User: The target is an HNH endonuclease from Enterobacterales.

Target sequence: MNLTKGQREAVRLKFGGRCAYCGELLTKRFHVDHVEPVLRNISKNYAMERPENNTLENLYPACIPCNLYKSSCPVELFRERIATQVDVTRRASRSYRTAEAFGLVKPMGNSVVFWFEKYNAGEVSA

Starting minibinder: SLREFKRAAEELIAELEDAMKNGSDEEAREVAKKAMRILIKELKKYEDDKDYRDYLEFFRDQLNDPNMKVHEVLHVMRKLLDYLEDEIEDAEN

This is the structural model for those sequences.
Amino acid sequence: MNLTKGQREAVRLKFGGRCAYCGELLTKRFHVDHVEPVLRNISKNYAMERPENNTLENLYPACIPCNLYKSSCPVELFRERIATQVDVTRRASRSYRTAEAFGLVKPMGNSVVFWFEKYNAGEVSA
Amino acid sequence: SLREFKRAAEELIAELEDAMKNGSDEEAREVAKKAMRILIKELKKYEDDKDYRDYLEFFRDQLNDPNMKVHEVLHVMRKLLDYLEDEIEDAEN
């Protein structure tokens, strides 16, 4: 990572001081994420580097959980992984299944919309 | 202490890097699993802090993932090391 302190602060503030994905307020130790990966696409004679993706525009701030679970995957794969989490929880947790069976919780059926998408559309922050 | 944790993380990263360079894929995966178990034990000492708990949960998920990717584990171990360096600096200043 070769950002100046000023560049890092600009990234932190890019979406209102919040994680680009989940929208939680960032802690003092946020991570900088490449939204579109620096592509390692070797299926079509591509070089290992994608210089156009190594720009400040492609750097989003992320909280630790979002950064770690997105890893280097594309945004749409990350969206898909999040969309399955209710099913993952139902399989893994008897207490969740009990709460669901007695109507104490239910899945809302919402699509996954990232904070940066709402922020860019002008739907939040102001 | 955080300095002891940092030294353990450095040693585990070095061991994993060596296994990835010089060992089979299976050997590297086993070294990664061993490293994660040790890191989980250390992270539990700090689990009341959300940031340390987030790392703890990531490594637990990776241990239970049959498709665990060693290079991703190493990448997160390096992020944890950087995090520990910052925490030690803050505690000493």

All structures and outcomes here are a model's predictions, plausible but not verified by measurement.

What does D86E do in the binder?

Model: Predicted binding is essentially unchanged. D86, on helix 4, lies against target R29 and makes a backbone hydrogen bond with it, while the longer glutamate only grazes target R8 and K28. The starting design remains the template, the design each trial builds on.

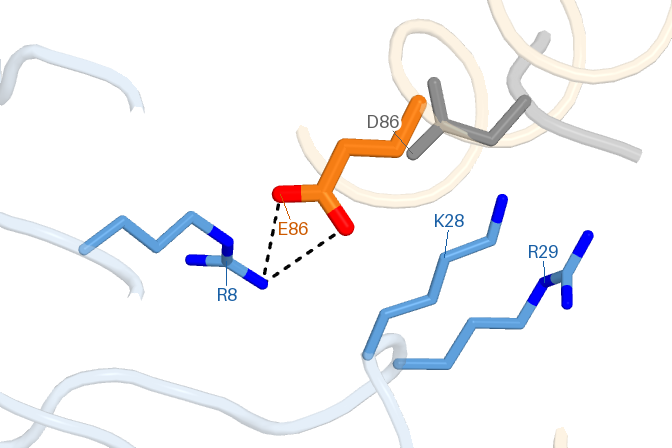
D86E near target R8, K28 and R29, with the old side chain gray, the new one orange and target residues blue. Only one of the repeated predictions is pictured each time, with dashes for its possible hydrogen bonds; the text follows the consensus of the predictions, so the two can differ.

User: What about D51L, on helix 3?

Model: It is predicted to weaken binding. D51 rests against target I64. Leucine might seem a natural partner for isoleucine, but the variant cannot be placed reliably, so no new contacts explain the loss. D51 stays.

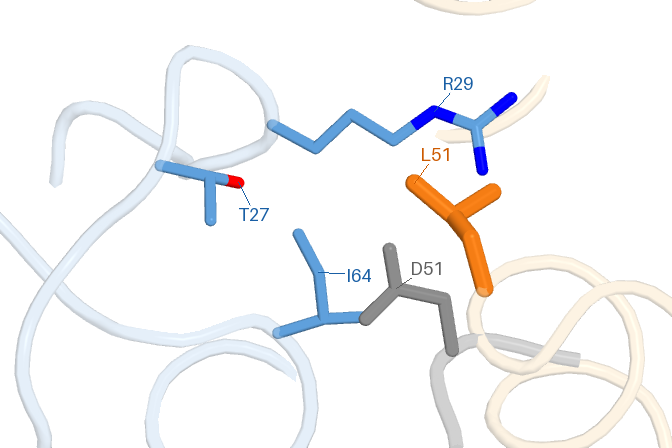
D51L with target T27, R29 and I64.

User: And D61E+K79A?

Model: Predicted binding is improved, and this becomes the template. Position 61 loses its hydrogen bond to target Y69. K79 leaned on target H31 and hydrogen-bonded to N67, whereas alanine hardly reaches either. Binder E72 gains contact with target S71, but the contacts, mostly losses, explain little, and neither substitution can be credited alone.

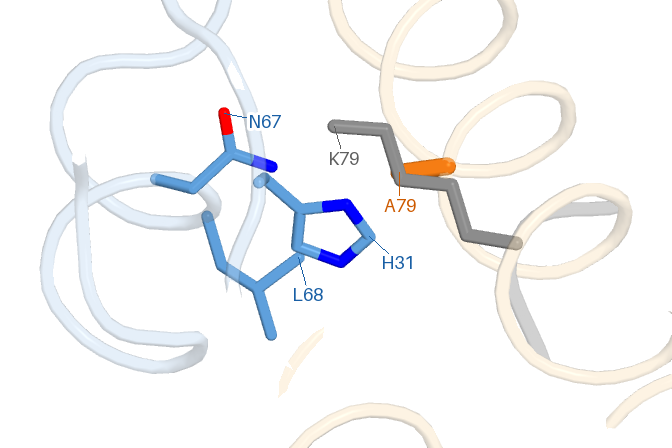
K79A beside target H31, N67 and L68.

User: How does Y55R+Y83I+D90L fare?

Model: It ranks far worse and is dropped, with no dependable binding arrangement. Y55 hydrogen-bonded to target H31 and covered I64 and L68, Y83 lay against target R29 and I64, and D90 formed salt bridges with target K28 and R29. Any of these losses could matter.

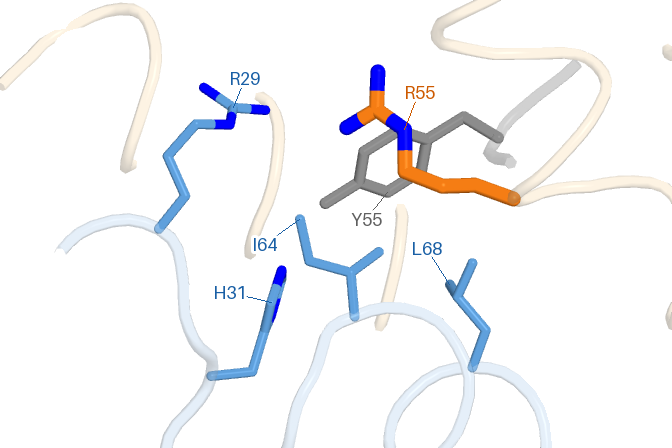
Y55R among target R29, H31, I64 and L68.

User: What does D51L do on the current template?

Model: Predicted binding is greatly reduced, again without a trustworthy placement. Both trials suggest that this spot beside target I64 prefers a small, charged side chain, so aspartate is kept.

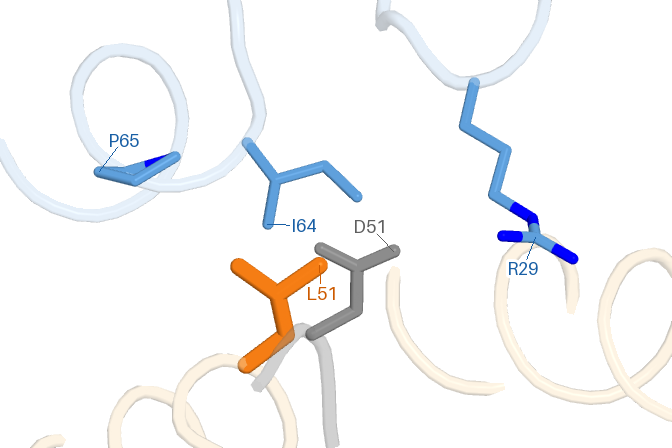
D51L with target R29, I64 and P65.

User: And N22H+D51F?

Model: The pair is computed to be strongly unfavorable and is discarded. Its position on the target is uncertain. N22, on helix 1, had no lasting target contact, so replacing D51 is the likelier cause, in line with the leucine trials.

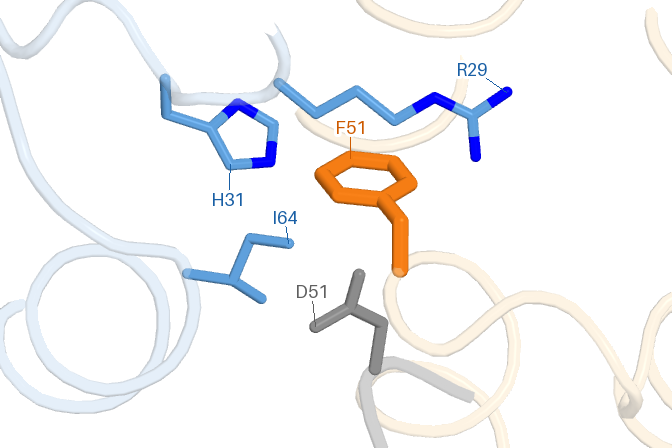
D51F near target R29, H31 and I64.

User: What happens with H75F+D86G?

Model: It ranks worse, so the template stands. On helix 4, F75 keeps histidine's contact with target S71 and adds S72, while G86 lets go of target R29. This trial cannot separate their effects.

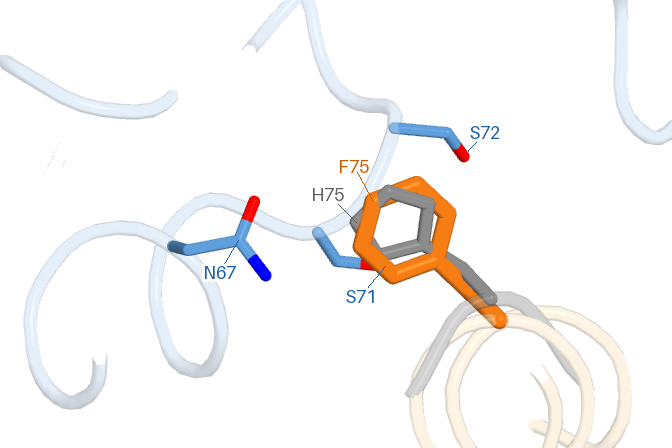
H75F beside target N67, S71 and S72.

User: What about Y55V alone?

Model: It is predicted to be very harmful, leaving no reliable model of the complex. Valine cannot make tyrosine's hydrogen bond to target H31 and is probably too short to span I64 and L68. Y55 is retained.

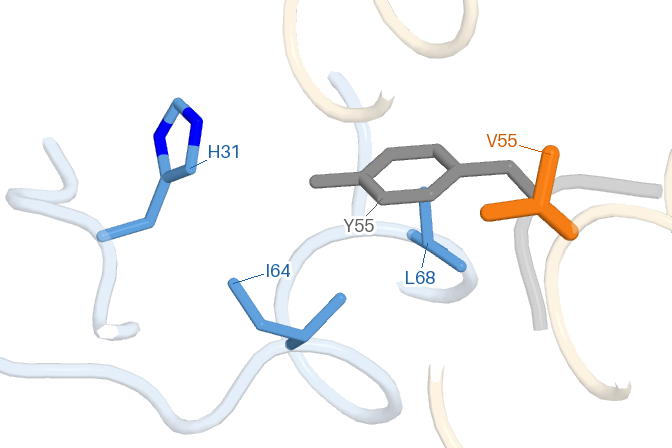
Y55V with target H31, I64 and L68.

User: And Y83F+D86G?

Model: This is predicted to strengthen binding greatly and becomes the template. F83, on helix 4, still lies against target R29 and I64. R29 loses its contact with position 86 and its salt bridge to binder D90, but pairs with binder D49 and D51. Removing the hydroxyl may let the arginine settle toward those acids, though D86G could contribute too.

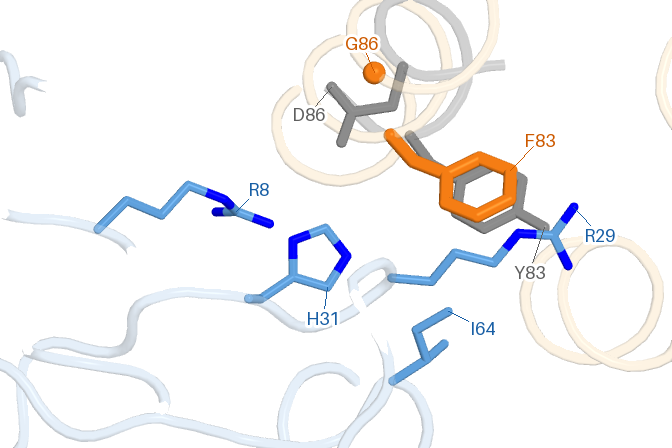
Y83F+D86G near target R8, R29, H31 and I64.

User: What does F58Q do?

Model: It is predicted to be helpful and is carried forward. On helix 3, glutamine touches target L68 as phenylalanine did. Elsewhere, binder H75 gains hydrogen bonds to target N67 and binder K21 meets target N45, while binder G23 loses a backbone hydrogen bond to target K44. The benefit may therefore be indirect.

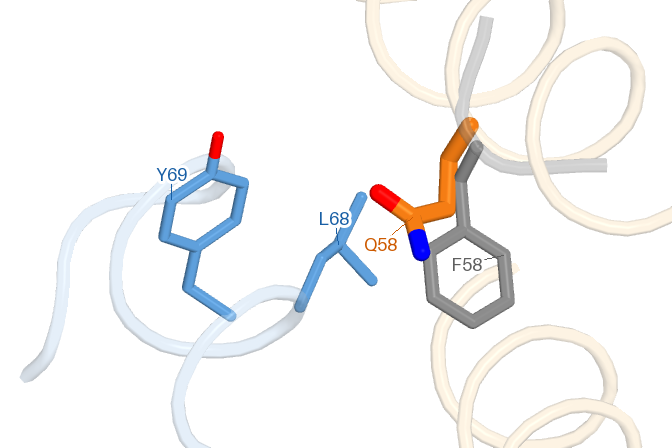
F58Q beside target L68 and Y69.

User: How about Q58F+F83Y?

Model: Predicted binding is sharply reduced, and the pair is set aside. F58 only brushes target L68. Y83 keeps the ring's contacts, but target R29 trades its salt bridge with binder D49 for one with D90. Since G86 is still present, the hydroxyl plausibly influences where that arginine sits.

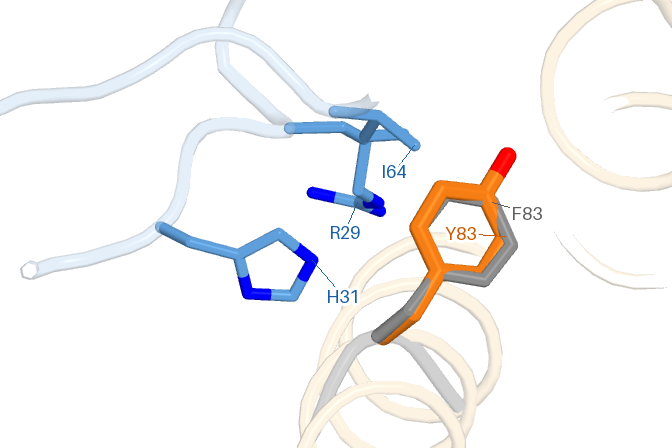
F83Y with target R29, H31 and I64.

User: And Q58F+V76A+F83Y?

Model: Predicted binding is about unchanged, so the template holds. Only V76A distinguishes this from the previous trial, so it recovers considerable ground in this setting. Alanine, on helix 4, largely gives up valine's contact with target L68, yet F58 now rests on L68 and Y69, binder E61 hydrogen-bonds to Y69, and binder D54 meets target P65. A smaller residue may let helix 3 sit closer.

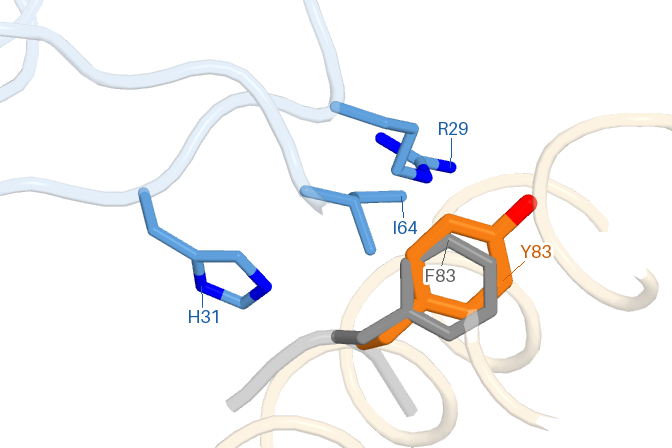
F83Y near target R29, H31 and I64.

User: What about F83I+E87Y?

Model: It ranks far worse, cannot be placed with confidence, and is not kept. It removes both the ring against target R29 and I64 and the E87 salt bridge to R29, probably leaving that arginine poorly held.

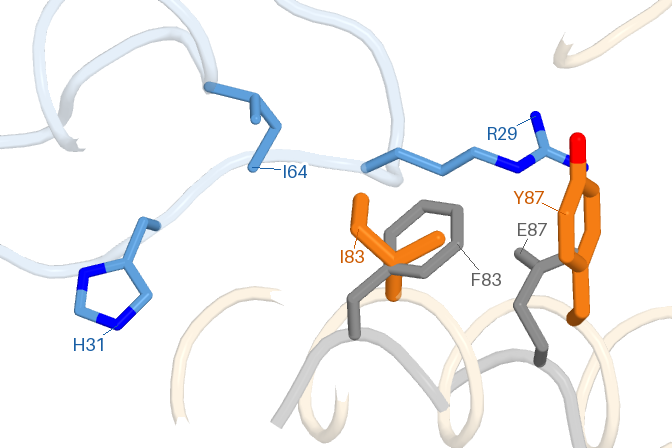
F83I+E87Y beside target R29, H31 and I64.

User: How does D82E+F83Y compare?

Model: The pair is predicted to be harmless, and the template stays. On helix 4, E82 keeps aspartate's hydrogen bond to target H31, lies against that ring, and reaches target R8 for a salt bridge. Binder D49 again loses its bridge to target R29, so a gain and a loss may cancel.

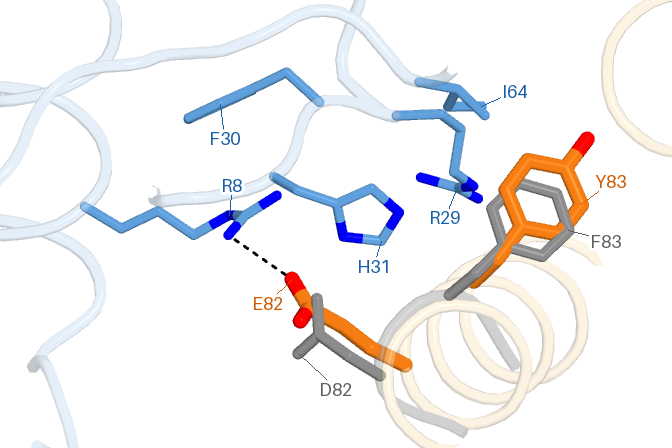
D82E+F83Y with target R8, R29, F30, H31 and I64.

User: And Q58Y+V76A+D82E?

Model: This is computed to be favorable and becomes the template. Y58 covers target Y69 as well as L68, A76 draws back from L68, and E82 again engages target R8 and H31. Binder D54 and E61 reach target P65 and Y69, respectively. The gain cannot be assigned to any one substitution.

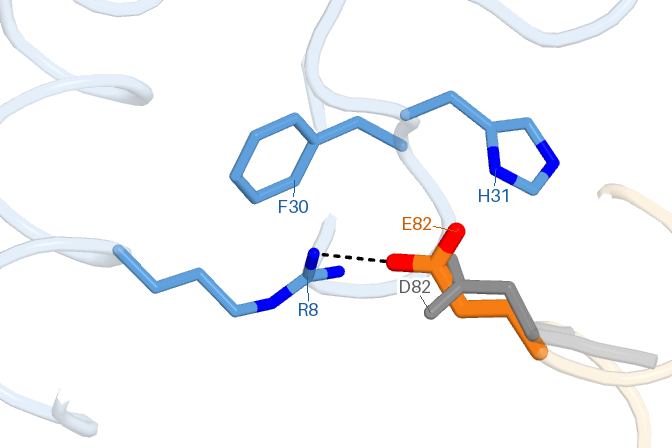
D82E near target R8, F30 and H31.

User: What does H75F do by itself?

Model: It leaves predicted binding about unchanged, so H75 stays. Phenylalanine keeps the contacts with target N67 and S71 and adds S72, while binder A79 loses touch with target H31. This hints that D86G was the cost in H75F+D86G, although the templates differ.

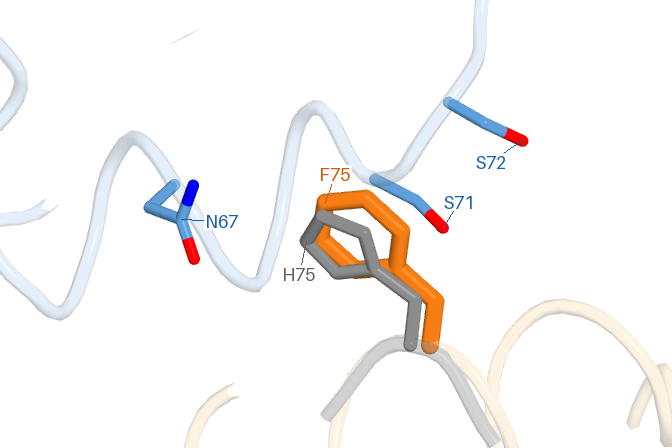
H75F with target N67, S71 and S72.

User: Which design ranks best overall, and what does this target want?

Model: The best carries F58Y+D61E+V76A+K79A+D82E+Y83F+D86G. It ranks far better than the start, with a confidently predicted interface.

Final sequence: SLREFKRAAEELIAELEDAMKNGSDEEAREVAKKAMRILIKELKKYEDDKDYRDYLEYFREQLNDPNMKVHEVLHAMRALLEFLEGEIEDAEN

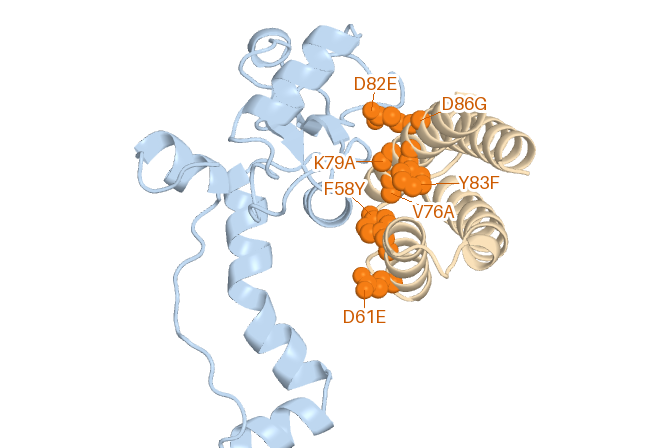
The whole final complex, with the target pale blue, the binder pale orange and side chains that differ from the start as orange spheres.

The predictions favor aromatic rings over target I64, L68 and Y69, bordered by acids. Binder position 55 suits tyrosine, which also hydrogen-bonds to target H31, and position 83 suits phenylalanine against target R29 and I64. Binder D49, D51 and E87 surround R29, while E82 reaches target R8 and D90 pairs with target K28. Position 58 accepts glutamine or, alongside A76 and E82, tyrosine. Alanine fits at 76 and 79, and position 75 tolerates histidine or phenylalanine.

The predictions disfavor bulky hydrophobic residues at 51 and loss of the tyrosine at 55. Isoleucine at 83 also looks worth avoiding, though it appears only in combination with other substitutions.